# Redesigning a Minibinder Against Sensor Histidine Kinase RcsC

The target is the sensor histidine kinase RcsC, from Bacteroidota, and the binder is a minibinder of 63 residues.

Target sequence: MVLTRKYELLKPVNWRHRTILIVDDVIPNFKILEKALLPTQAKIEHAKIGFEGIRKCLENQKIDVVLIEINLSELSELELVNQYRVFRPDLVIIGYSAFVTTVTRQKCLEAGMDDFFNKPIDSKELIVIIGMALKKRDKKL

Starting binder sequence: MTEEEKEAIIKELEEQFREMLEENKDKSIQEVLREFFKLRSKGKDDEYAQLIIEAAYRVVKEQ

Computed backbone of the complex, before any changes:
């Protein structure tokens, strides 16, 4: 029994029915995350700015997850997280940045994000963070 | 477009969205918002579409 459960926990995720939106104005950053998520088979969408991301989420209800780069020198990004949460209360919203402090993470969670991670991140860690956020969202439904 | 002109447009869109919410109480706010955005953004540029989003956000925050 234990070996069967260990094998199931080690199975690759299959998110072919999900769409993950990445909001990042730097194309190399987007490509790194896109590549890290290839094993999931999720459809990946890209937006360079926050408004484009909100529009995509309104137009495509299959978007389950938003990964959004946070640069806290521009507080408007946190206000956009509030808009995502209001318009799509079921959306998984995960922030990321190269510069994370305890205050930064706390502000992001208070704005309505489900989780936050530092760059760089490897594929396995990214998939785990997203998967845990999705499981938590699904238990609340 | 001036900030004063933008604010006037936002206020008009707020009233339109409130009316649509009232006429569609059997739908979720998110369903009505999607329909509102689709209807009002047709033929409009990105700047106008941003005003629609701002107006809807203000109305939902009132709820």
């Amino acid at each position: 029994m234990v070996l069967t459960r260990k094998y199931e926990l080690l199975k690759p995720v299959n998110w072919r029915h999900r769409t993950i939106l990445i909001v990042d104005d730097v194309i190399p950053n987007f490509k790194i995350l896109e590549k890290a998520l290839l094993p999931t088979q999720a459809k990946i969408e890209h937006a360079k700015i926050g408004f484009e991301g909100i529009r995509k989420c309104l137009e495509n209800q299959k978007i389950d997850v938003v990964l959004i780069e946070i640069n806290l020198s521009e507080l408007s990004e946190l206000e956009l997280v509030n808009q995502y949460r209001v318009f799509r209360p079921d959306l998984v919203i995960i922030g990321y940045s190269a510069f994370v402090t305890t205050v930064t993470r706390q502000k992001c969670l208070e704005a309505g994000m489900d989780d936050f991670f530092n760059k760089p991140i490897d594929s396995k860690e990214l998939i785990v963070i997203i998967g845990m956020a999705l499981k938590k969202r699904d238990k609340k439904l | 477009m001036t900030e004063e002109e933008k604010e006037a447009i936002i206020k008009e869109l707020e009233e339109q969205f409130r009316e649509m919410l009232e006429e569609n109480k059997d739908k979720s706010i998110q369903e009505v918002l999607r329909e509102f955005f689709k209807l009002r953004s047709k033929g409009k540029d990105d700047e106008y579409a941003q005003l629609i989003i701002e107006a809807a956000y203000r109305v939902v925050k009132e709820q």

Every structure and every effect on binding described here was computed, not measured in a laboratory.

## Step 1: R34F

The first replacement was R34F, in helix 2 of the binder, and it was predicted to leave binding about where it was. The starting design therefore stayed on as the incumbent.

R34 had hydrogen-bonded to the target's Q61 and rested against it. F34 gave up that hydrogen bond and lay against the target's L58, E59 and Q61 instead. Elsewhere, the binder's A56 picked up a contact with the target's F87. The likely reading is that new nonpolar contact roughly paid for the lost polar one.

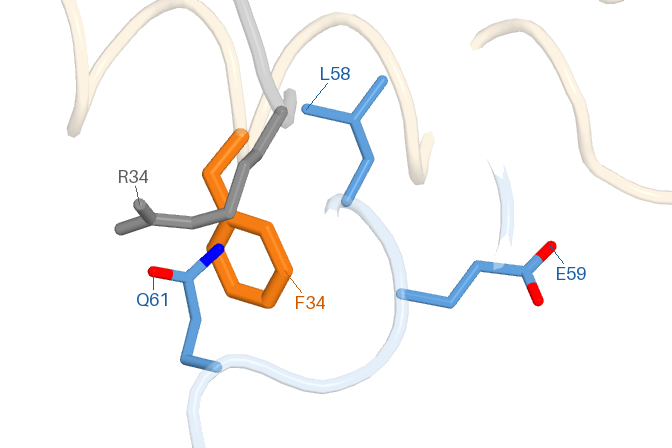
Close-up of R34F, with the old side chain in gray, the new one in orange and the target's L58, E59 and Q61 in blue. Dashes in these pictures mark polar contacts in a single prediction; the text goes by what most predictions agree on, which may be fewer bonds.

## Step 2: R34D and D46E

Two replacements came together here: R34D in helix 2 and D46E in helix 3. The pair was predicted to impair binding, and the incumbent was kept.

In the incumbent, R34 hydrogen-bonded to the target's Q61, while D46 formed a salt bridge with the target's R55. The model placed neither new side chain reliably, so there are no new contacts to explain the loss. R34D reversed a charge, whereas D46E kept its charge and only lengthened the side chain. The reversal is the more drastic change on paper, but this step could not separate the two.

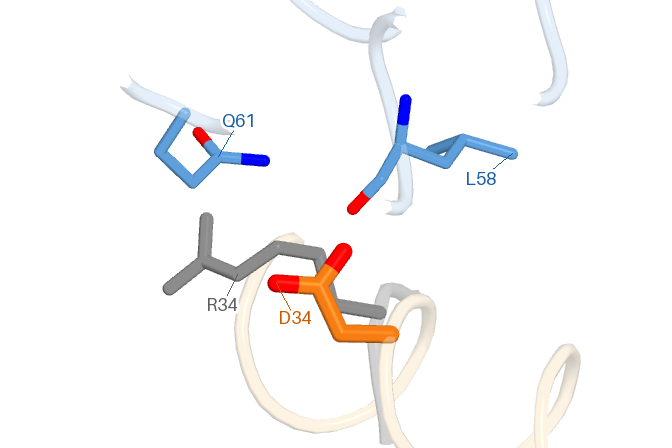
Close-up of R34D, with the target's L58 and Q61 drawn.

## Step 3: L33Y and Y57F

Next came L33Y in helix 2 together with Y57F in helix 3. Binding was predicted to get worse, so neither replacement was carried forward.

L33 had sat against the target's L58 and F87. Y57 had covered a wider patch: N82, Q83, V86 and F87. Once again the new side chains had no dependable modelled position. L33Y put a bulkier, partly polar group at a nonpolar contact, and Y57F removed a hydroxyl. Either could have mattered, and the contacts don't say which did.

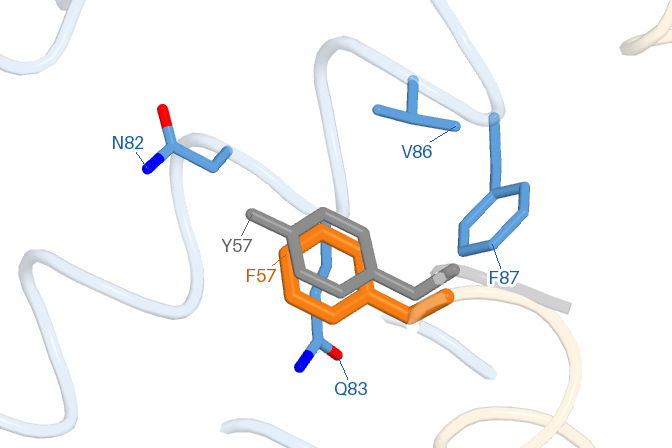
Close-up of Y57F, with the target's N82, Q83, V86 and F87 drawn.

## Step 4: I53M

I53M was a single replacement in helix 3, and its predicted effect on binding was close to nil. The incumbent did not change.

I53 touched the target's F51, I54 and F87. M53 kept all three and added L58. Both side chains are nonpolar and of similar size, which probably explains why this nonpolar patch of the target accepted either one.

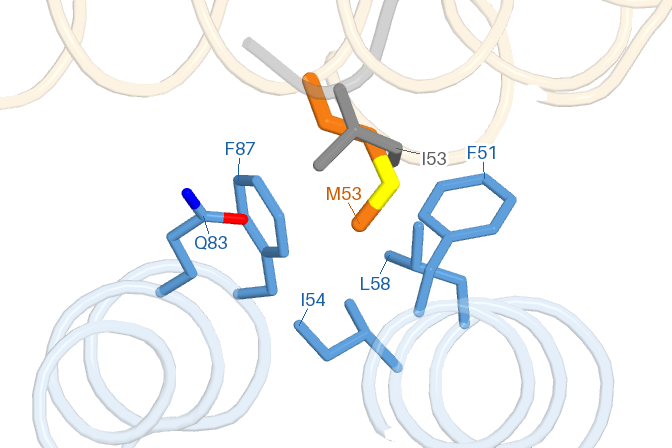
Close-up of I53M, with the target's F51, I54, L58, Q83 and F87 drawn.

## Step 5: L33D

Back to position 33 in helix 2, this time with L33D alone. The replacement was predicted to impair binding, and the incumbent held.

The leucine had been in contact with the target's L58 and F87, both nonpolar. The aspartate could not be placed with confidence, so its new surroundings are unknown. Still, a negative charge is a poor substitute for a greasy side chain beside such neighbors, and that is the probable cause. Because nothing else changed, the loss belongs to this replacement.

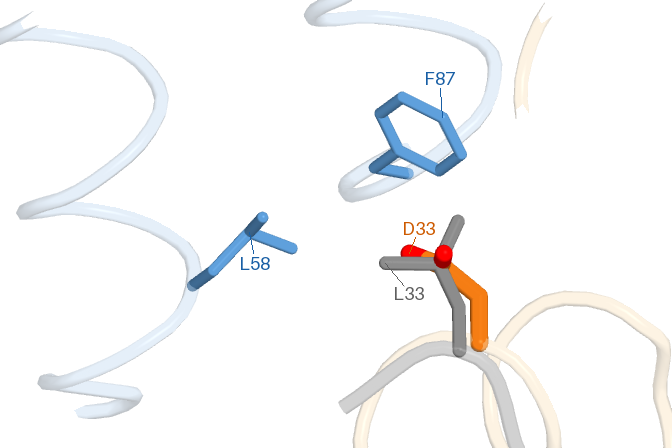
Close-up of L33D, with the target's L58 and F87 drawn.

## Step 6: F37Y and K61R

This step paired F37Y in helix 2 with K61R in helix 3. Together they were predicted to make no real difference, and the incumbent remained.

F37 had lain against the target's R55 and L58. Y37 kept both, reached E59 as well, and formed a hydrogen bond with it. Position 61 had no steady contact with the target before or after. Meanwhile, the binder's A49 lost its contact with the target's F51. That loss may have offset the new hydrogen bond, though the contacts alone cannot prove it.

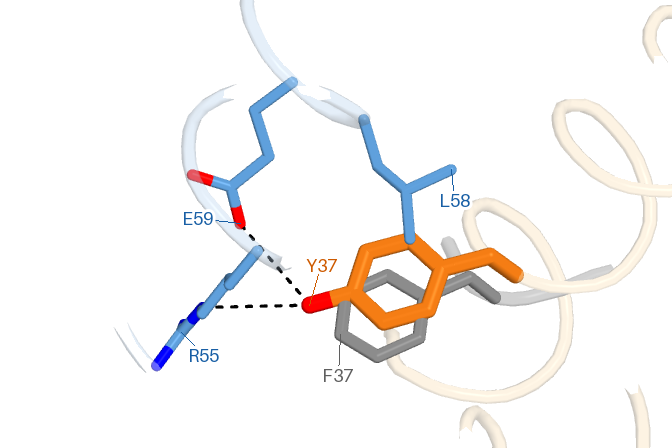
Close-up of F37Y, with the target's R55, L58 and E59 drawn.

## Step 7: A49Q, I53M and V60A

Three replacements, all in helix 3, were made at once: A49Q, I53M and V60A. The trio was predicted to improve binding, and it became the new incumbent.

Q49 kept the alanine's contact with the target's F51 and added a hydrogen bond to R55. M53 held the same three neighbors as the isoleucine: F51, I54 and F87. A60 was left only grazing V86, which V60 had touched more fully. I53M had made little difference alone, so the gain probably owed something to A49Q, V60A or the combination. The new polar contact at R55 is a plausible contributor, but no single replacement can claim the credit.

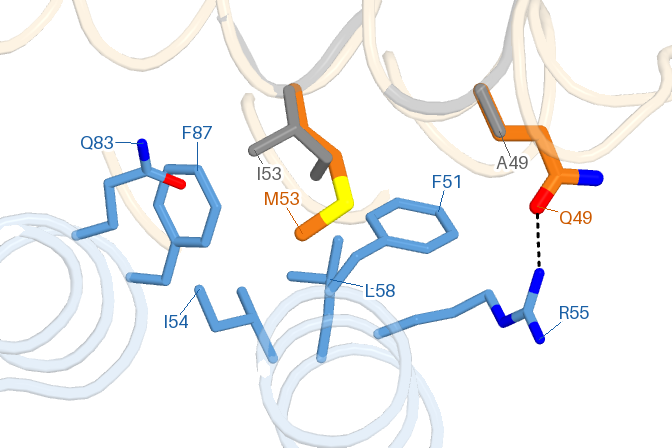
Close-up of I53M and A49Q, with the target's F51, I54, R55, L58, Q83 and F87 drawn.

## Step 8: A60R

With the new incumbent in place, A60R was tried near the end of helix 3. It was predicted to weaken binding, and A60 stayed.

The result is instructive because the arginine actually made more contact with the target's V86 than the alanine had. More contact was not better contact here. One likely reason is that a large, charged side chain gains little from a small nonpolar neighbor.

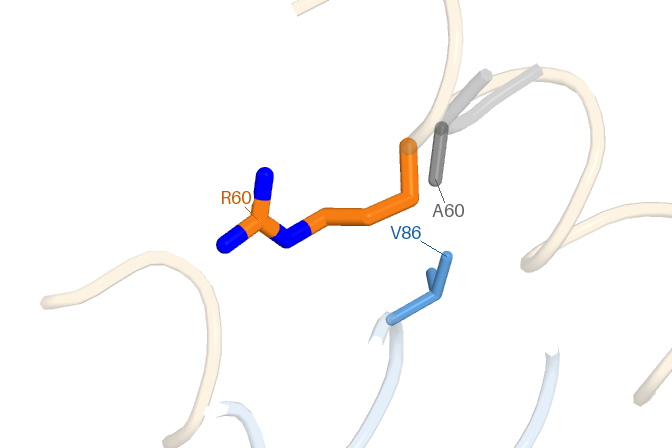
Close-up of A60R, with the target's V86 drawn.

## Step 9: Q49V

Q49V revisited one of the residues introduced in step 7. Binding was predicted to stay about the same, so the incumbent kept its glutamine.

Q49 touched the target's F51 and hydrogen-bonded to R55. V49 lost the hydrogen bond but lay against both residues. At the same time, the binder's L33 let go of the target's L58, and F37 let go of R55. Nonpolar contact from the valine may have made up for what was lost, so the hydrogen bond from position 49 looks helpful at most, not indispensable.

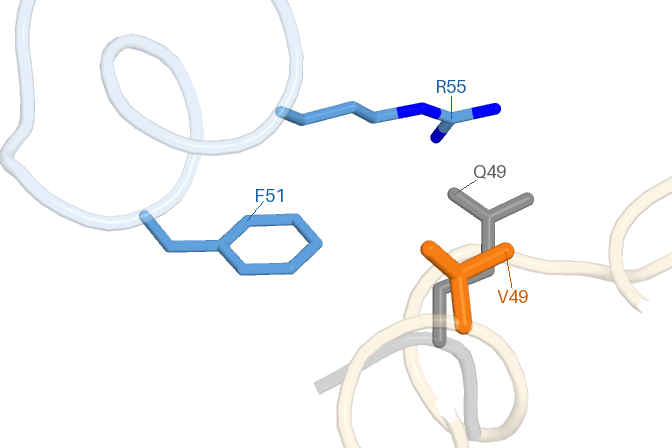
Close-up of Q49V, with the target's F51 and R55 drawn.

## Step 10: F37W and Y57H

Here F37W in helix 2 was combined with Y57H in helix 3. The pair was predicted to strengthen binding, and both replacements entered the incumbent.

W37 kept the phenylalanine's contacts with the target's R55 and L58 and added a hydrogen bond to E59. H57 stayed against Q83, V86 and F87, and met N82 through a hydrogen bond rather than by simple packing. The binder's A56 also gained contact with F87. Each new side chain thus kept its aromatic character and added a polar link, which probably suited a surface that mixes greasy and polar residues. How the benefit divided between them is unknown.

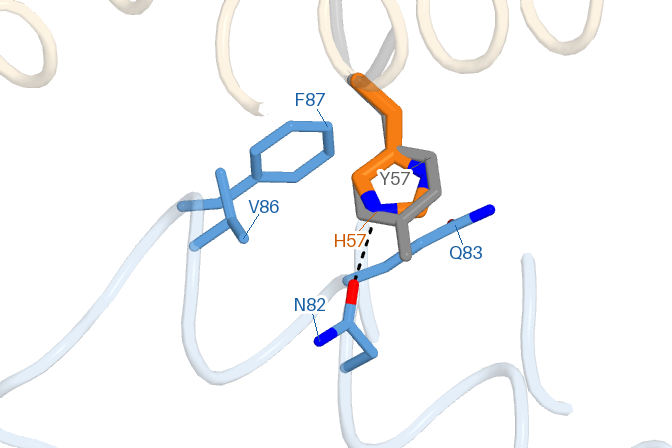
Close-up of Y57H, with the target's N82, Q83, V86 and F87 drawn.

## Step 11: Q50G

Q50G, in the middle of helix 3, was tested alone. It was predicted to impair binding, and the incumbent stood.

Q50 had rested against the target's F51. Glycine, which has no side chain beyond a hydrogen, was left with only a trace of that contact. Losing that cover over F51 is the simplest explanation.

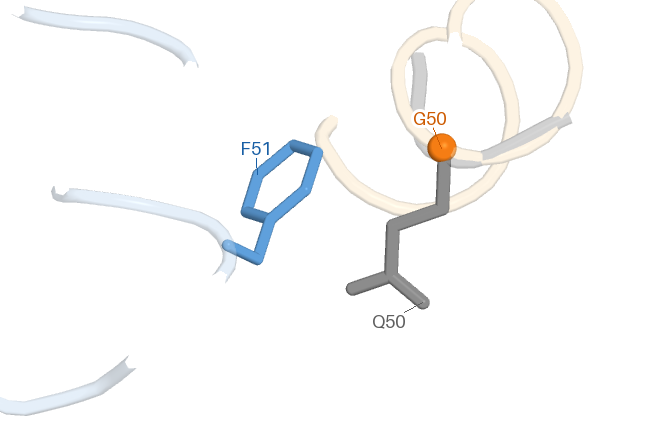
Close-up of Q50G, with the target's F51 drawn.

## Step 12: D46E and Q50E

D46E returned, now alongside Q50E, both in helix 3. Binding was predicted to suffer, and neither was kept.

D46 had touched the target's F51 and formed a salt bridge with R55. E46 had no steady contact with the target at all, even though it carried the same charge. E50, for its part, still lay against F51. The lost salt bridge is the most visible damage, but the new charge at position 50 may also have contributed.

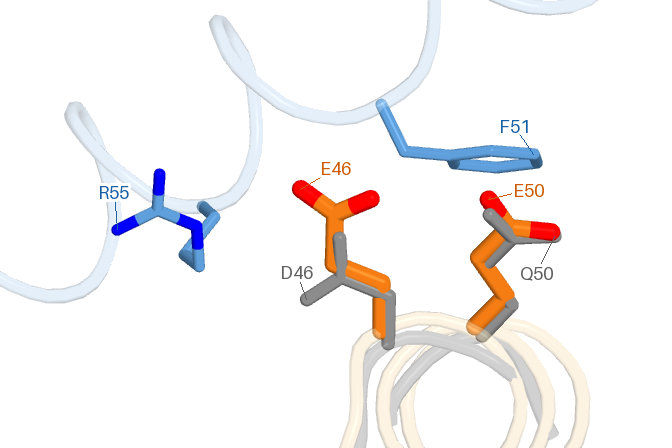
Close-up of D46E and Q50E, with the target's F51 and R55 drawn.

## Step 13: Q49M and H57Y

This step joined Q49M to H57Y, which restored the starting tyrosine at position 57. The pair was predicted to impair binding, and the incumbent survived.

M49 kept the contact with the target's F51 but lost the hydrogen bond to R55. Y57 touched N82, Q83, V86 and F87, without the histidine's hydrogen bond to N82. Two polar links therefore vanished together, which may be why the pair fell short. Q49V had lost the same link to R55 at little cost, so the blame can't be pinned on position 49.

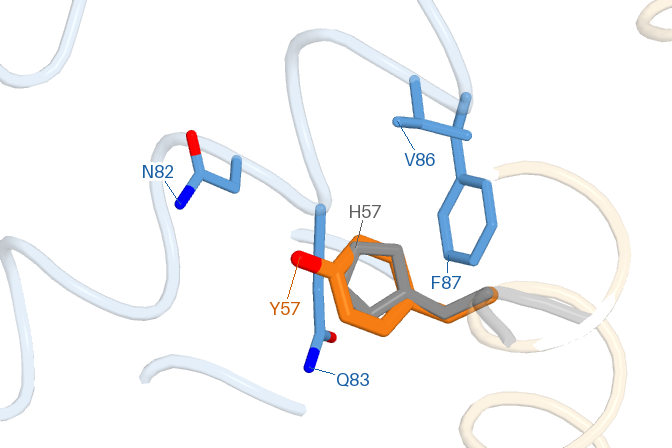
Close-up of H57Y, with the target's N82, Q83, V86 and F87 drawn.

## Step 14: Q30N, R34K and H57G

Q30N and R34K in helix 2 were combined with H57G in helix 3. This trio was predicted to impair binding severely, and the incumbent was unchanged.

Q30 had hydrogen-bonded to the backbone of the target's V86 and lain against P89; N30 kept only P89. K34 retained R34's positive charge but lost its hydrogen bond to Q61, with just slight contact at L58 and Q61. G57 gave up nearly everything except a brush with F87. With contacts thinned at three places, a large loss is unsurprising, though its shares can't be assigned.

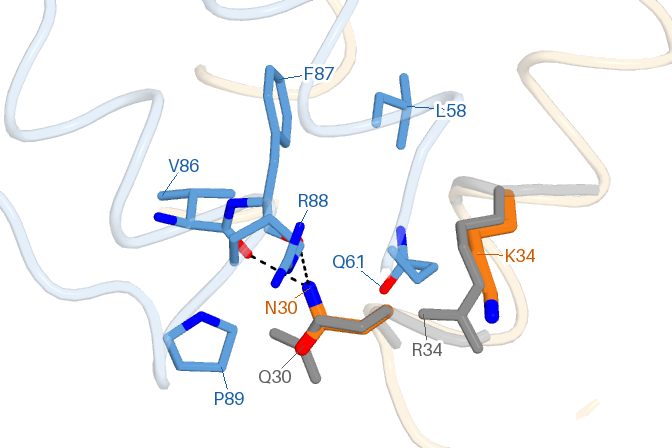
Close-up of Q30N and R34K, with the target's L58, Q61, V86, F87, R88 and P89 drawn.

## Step 15: L33I, R34P and M53F

Another trio followed: L33I and R34P in helix 2, and M53F in helix 3. Predicted binding again dropped sharply, and none of the three was retained.

I33 kept the target's F87 but lost L58. P34 lost the hydrogen bond to Q61 and had only faint contact there and at L58. F53 held F51, I54 and R55, and exchanged F87 for L58. Proline commonly disrupts helices, so R34P is a reasonable suspect, but the step did not isolate it.

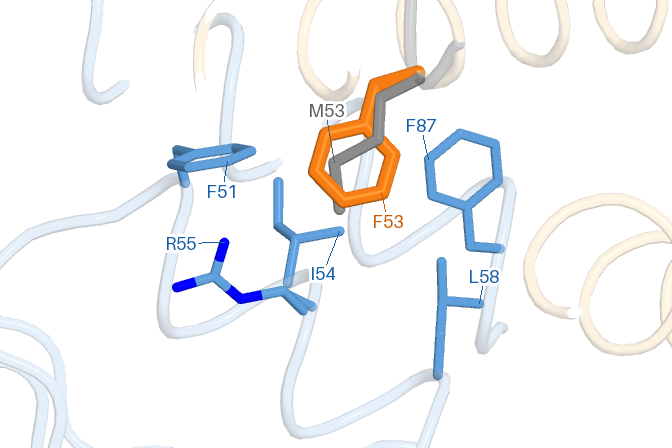
Close-up of M53F, with the target's F51, I54, R55, L58 and F87 drawn.

## Step 16: R34F

R34F, the very first replacement, was now repeated in the improved incumbent. This time it was predicted to impair binding badly, and R34 stayed.

In the starting design, F34 had settled against the target's L58, E59 and Q61. Here it only skimmed L58 and Q61, and the arginine's hydrogen bond to Q61 was gone as before. The likely difference is that no solid nonpolar contact made up for the lost polar one. The same replacement can fare differently once its surroundings have changed.

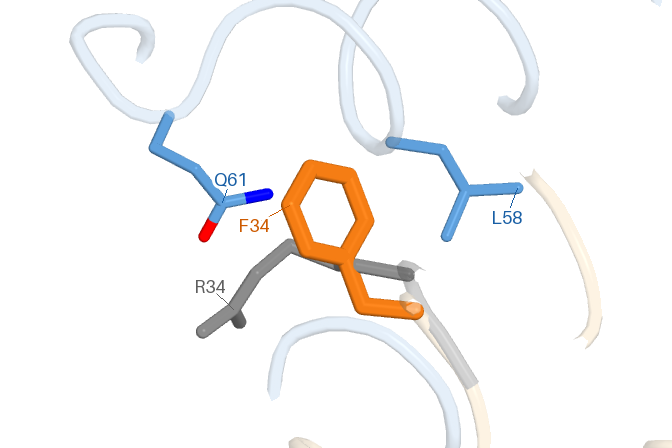
Close-up of R34F in the later incumbent, with the target's L58 and Q61 drawn.

## Step 17: E7K

E7K lies in helix 1, and it was predicted to have almost no effect on binding. The incumbent carried on.

Neither the glutamate nor the lysine made steady contact with the target. Even a full reversal of charge seems to matter little this far from the interface.

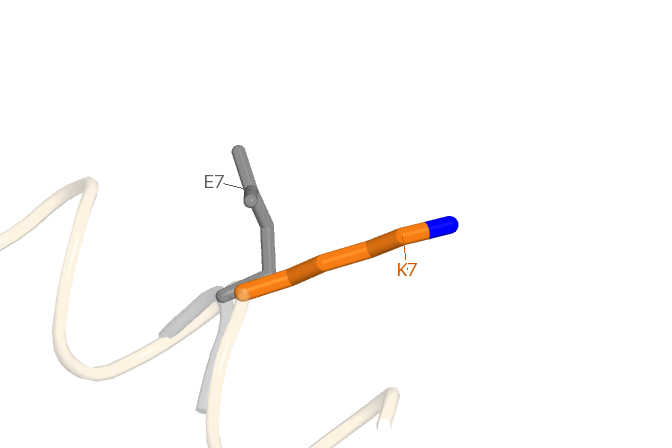
Close-up of E7K, where no target residue is close enough to be drawn.

## Step 18: A56M

A56M, in helix 3, was made alone. It was predicted to improve binding and became the incumbent.

Both side chains rested against the target's F87. Methionine is larger and still nonpolar, so it probably covered that aromatic ring more fully than alanine could.

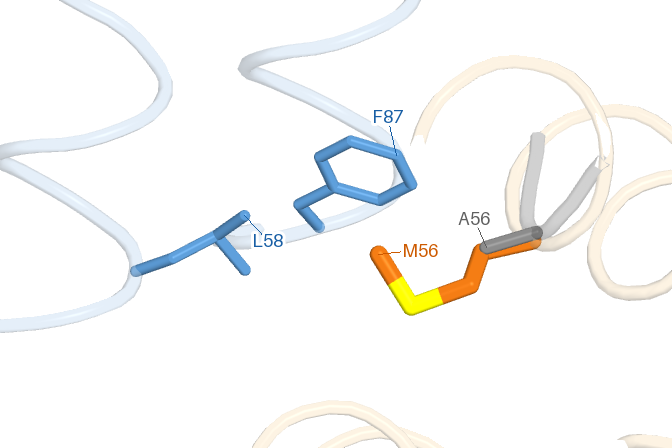
Close-up of A56M, with the target's L58 and F87 drawn.

## The final design

The design from step 18 finished as the overall best, with predicted binding far better than the start. It carries six replacements: F37W, A49Q, I53M, A56M, Y57H and V60A.

Final binder sequence: MTEEEKEAIIKELEEQFREMLEENKDKSIQEVLREFWKLRSKGKDDEYQQLIMEAMHRVAKEQ

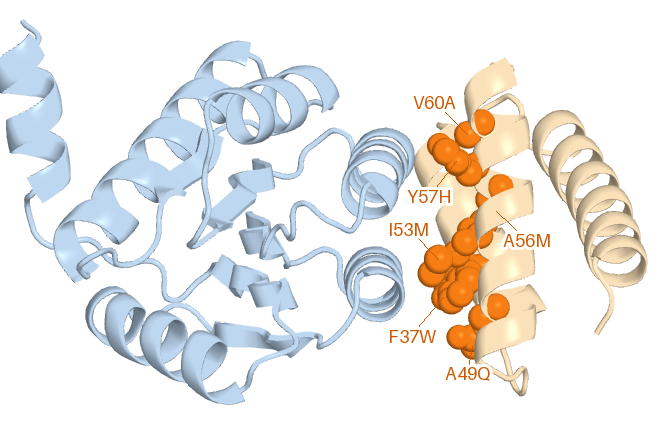
The whole final complex, with the target in pale blue, the binder in pale orange and the side chains that differ from the start as orange spheres.

## What this target wants from a binder

The predictions favor a binder whose helices 2 and 3 set nonpolar side chains against the target's F51, I54, L58 and F87, with polar groups placed to meet R55, E59, Q61 and N82.

In helix 2, position 33 wants a nonpolar side chain: aspartate alone was harmful there, and leucine was never bettered. Position 34 favors arginine, whose hydrogen bond to Q61 became hard to replace in the improved design. Position 37 suits an aromatic residue, with tryptophan in the best design. Q30 is worth keeping for its link to the backbone of V86, although its loss was tested only alongside other changes.

In helix 3, D46 appears well matched to R55; glutamate failed there twice, each time with a partner. Position 49 accepts glutamine or valine. Position 50 needs a real side chain against F51, since glycine alone was harmful. Position 53 takes isoleucine or methionine, and position 56 favors methionine over alanine. Histidine at 57 belongs to the best design, but its own contribution was never isolated. Position 60 should avoid arginine, while the small alanine is acceptable.

Above all, the predictions advise against putting charge into the nonpolar contacts, stripping side chains from the interface, or judging a replacement by its number of contacts alone. They also favor retesting after the design changes, because R34F went from neutral to severely harmful.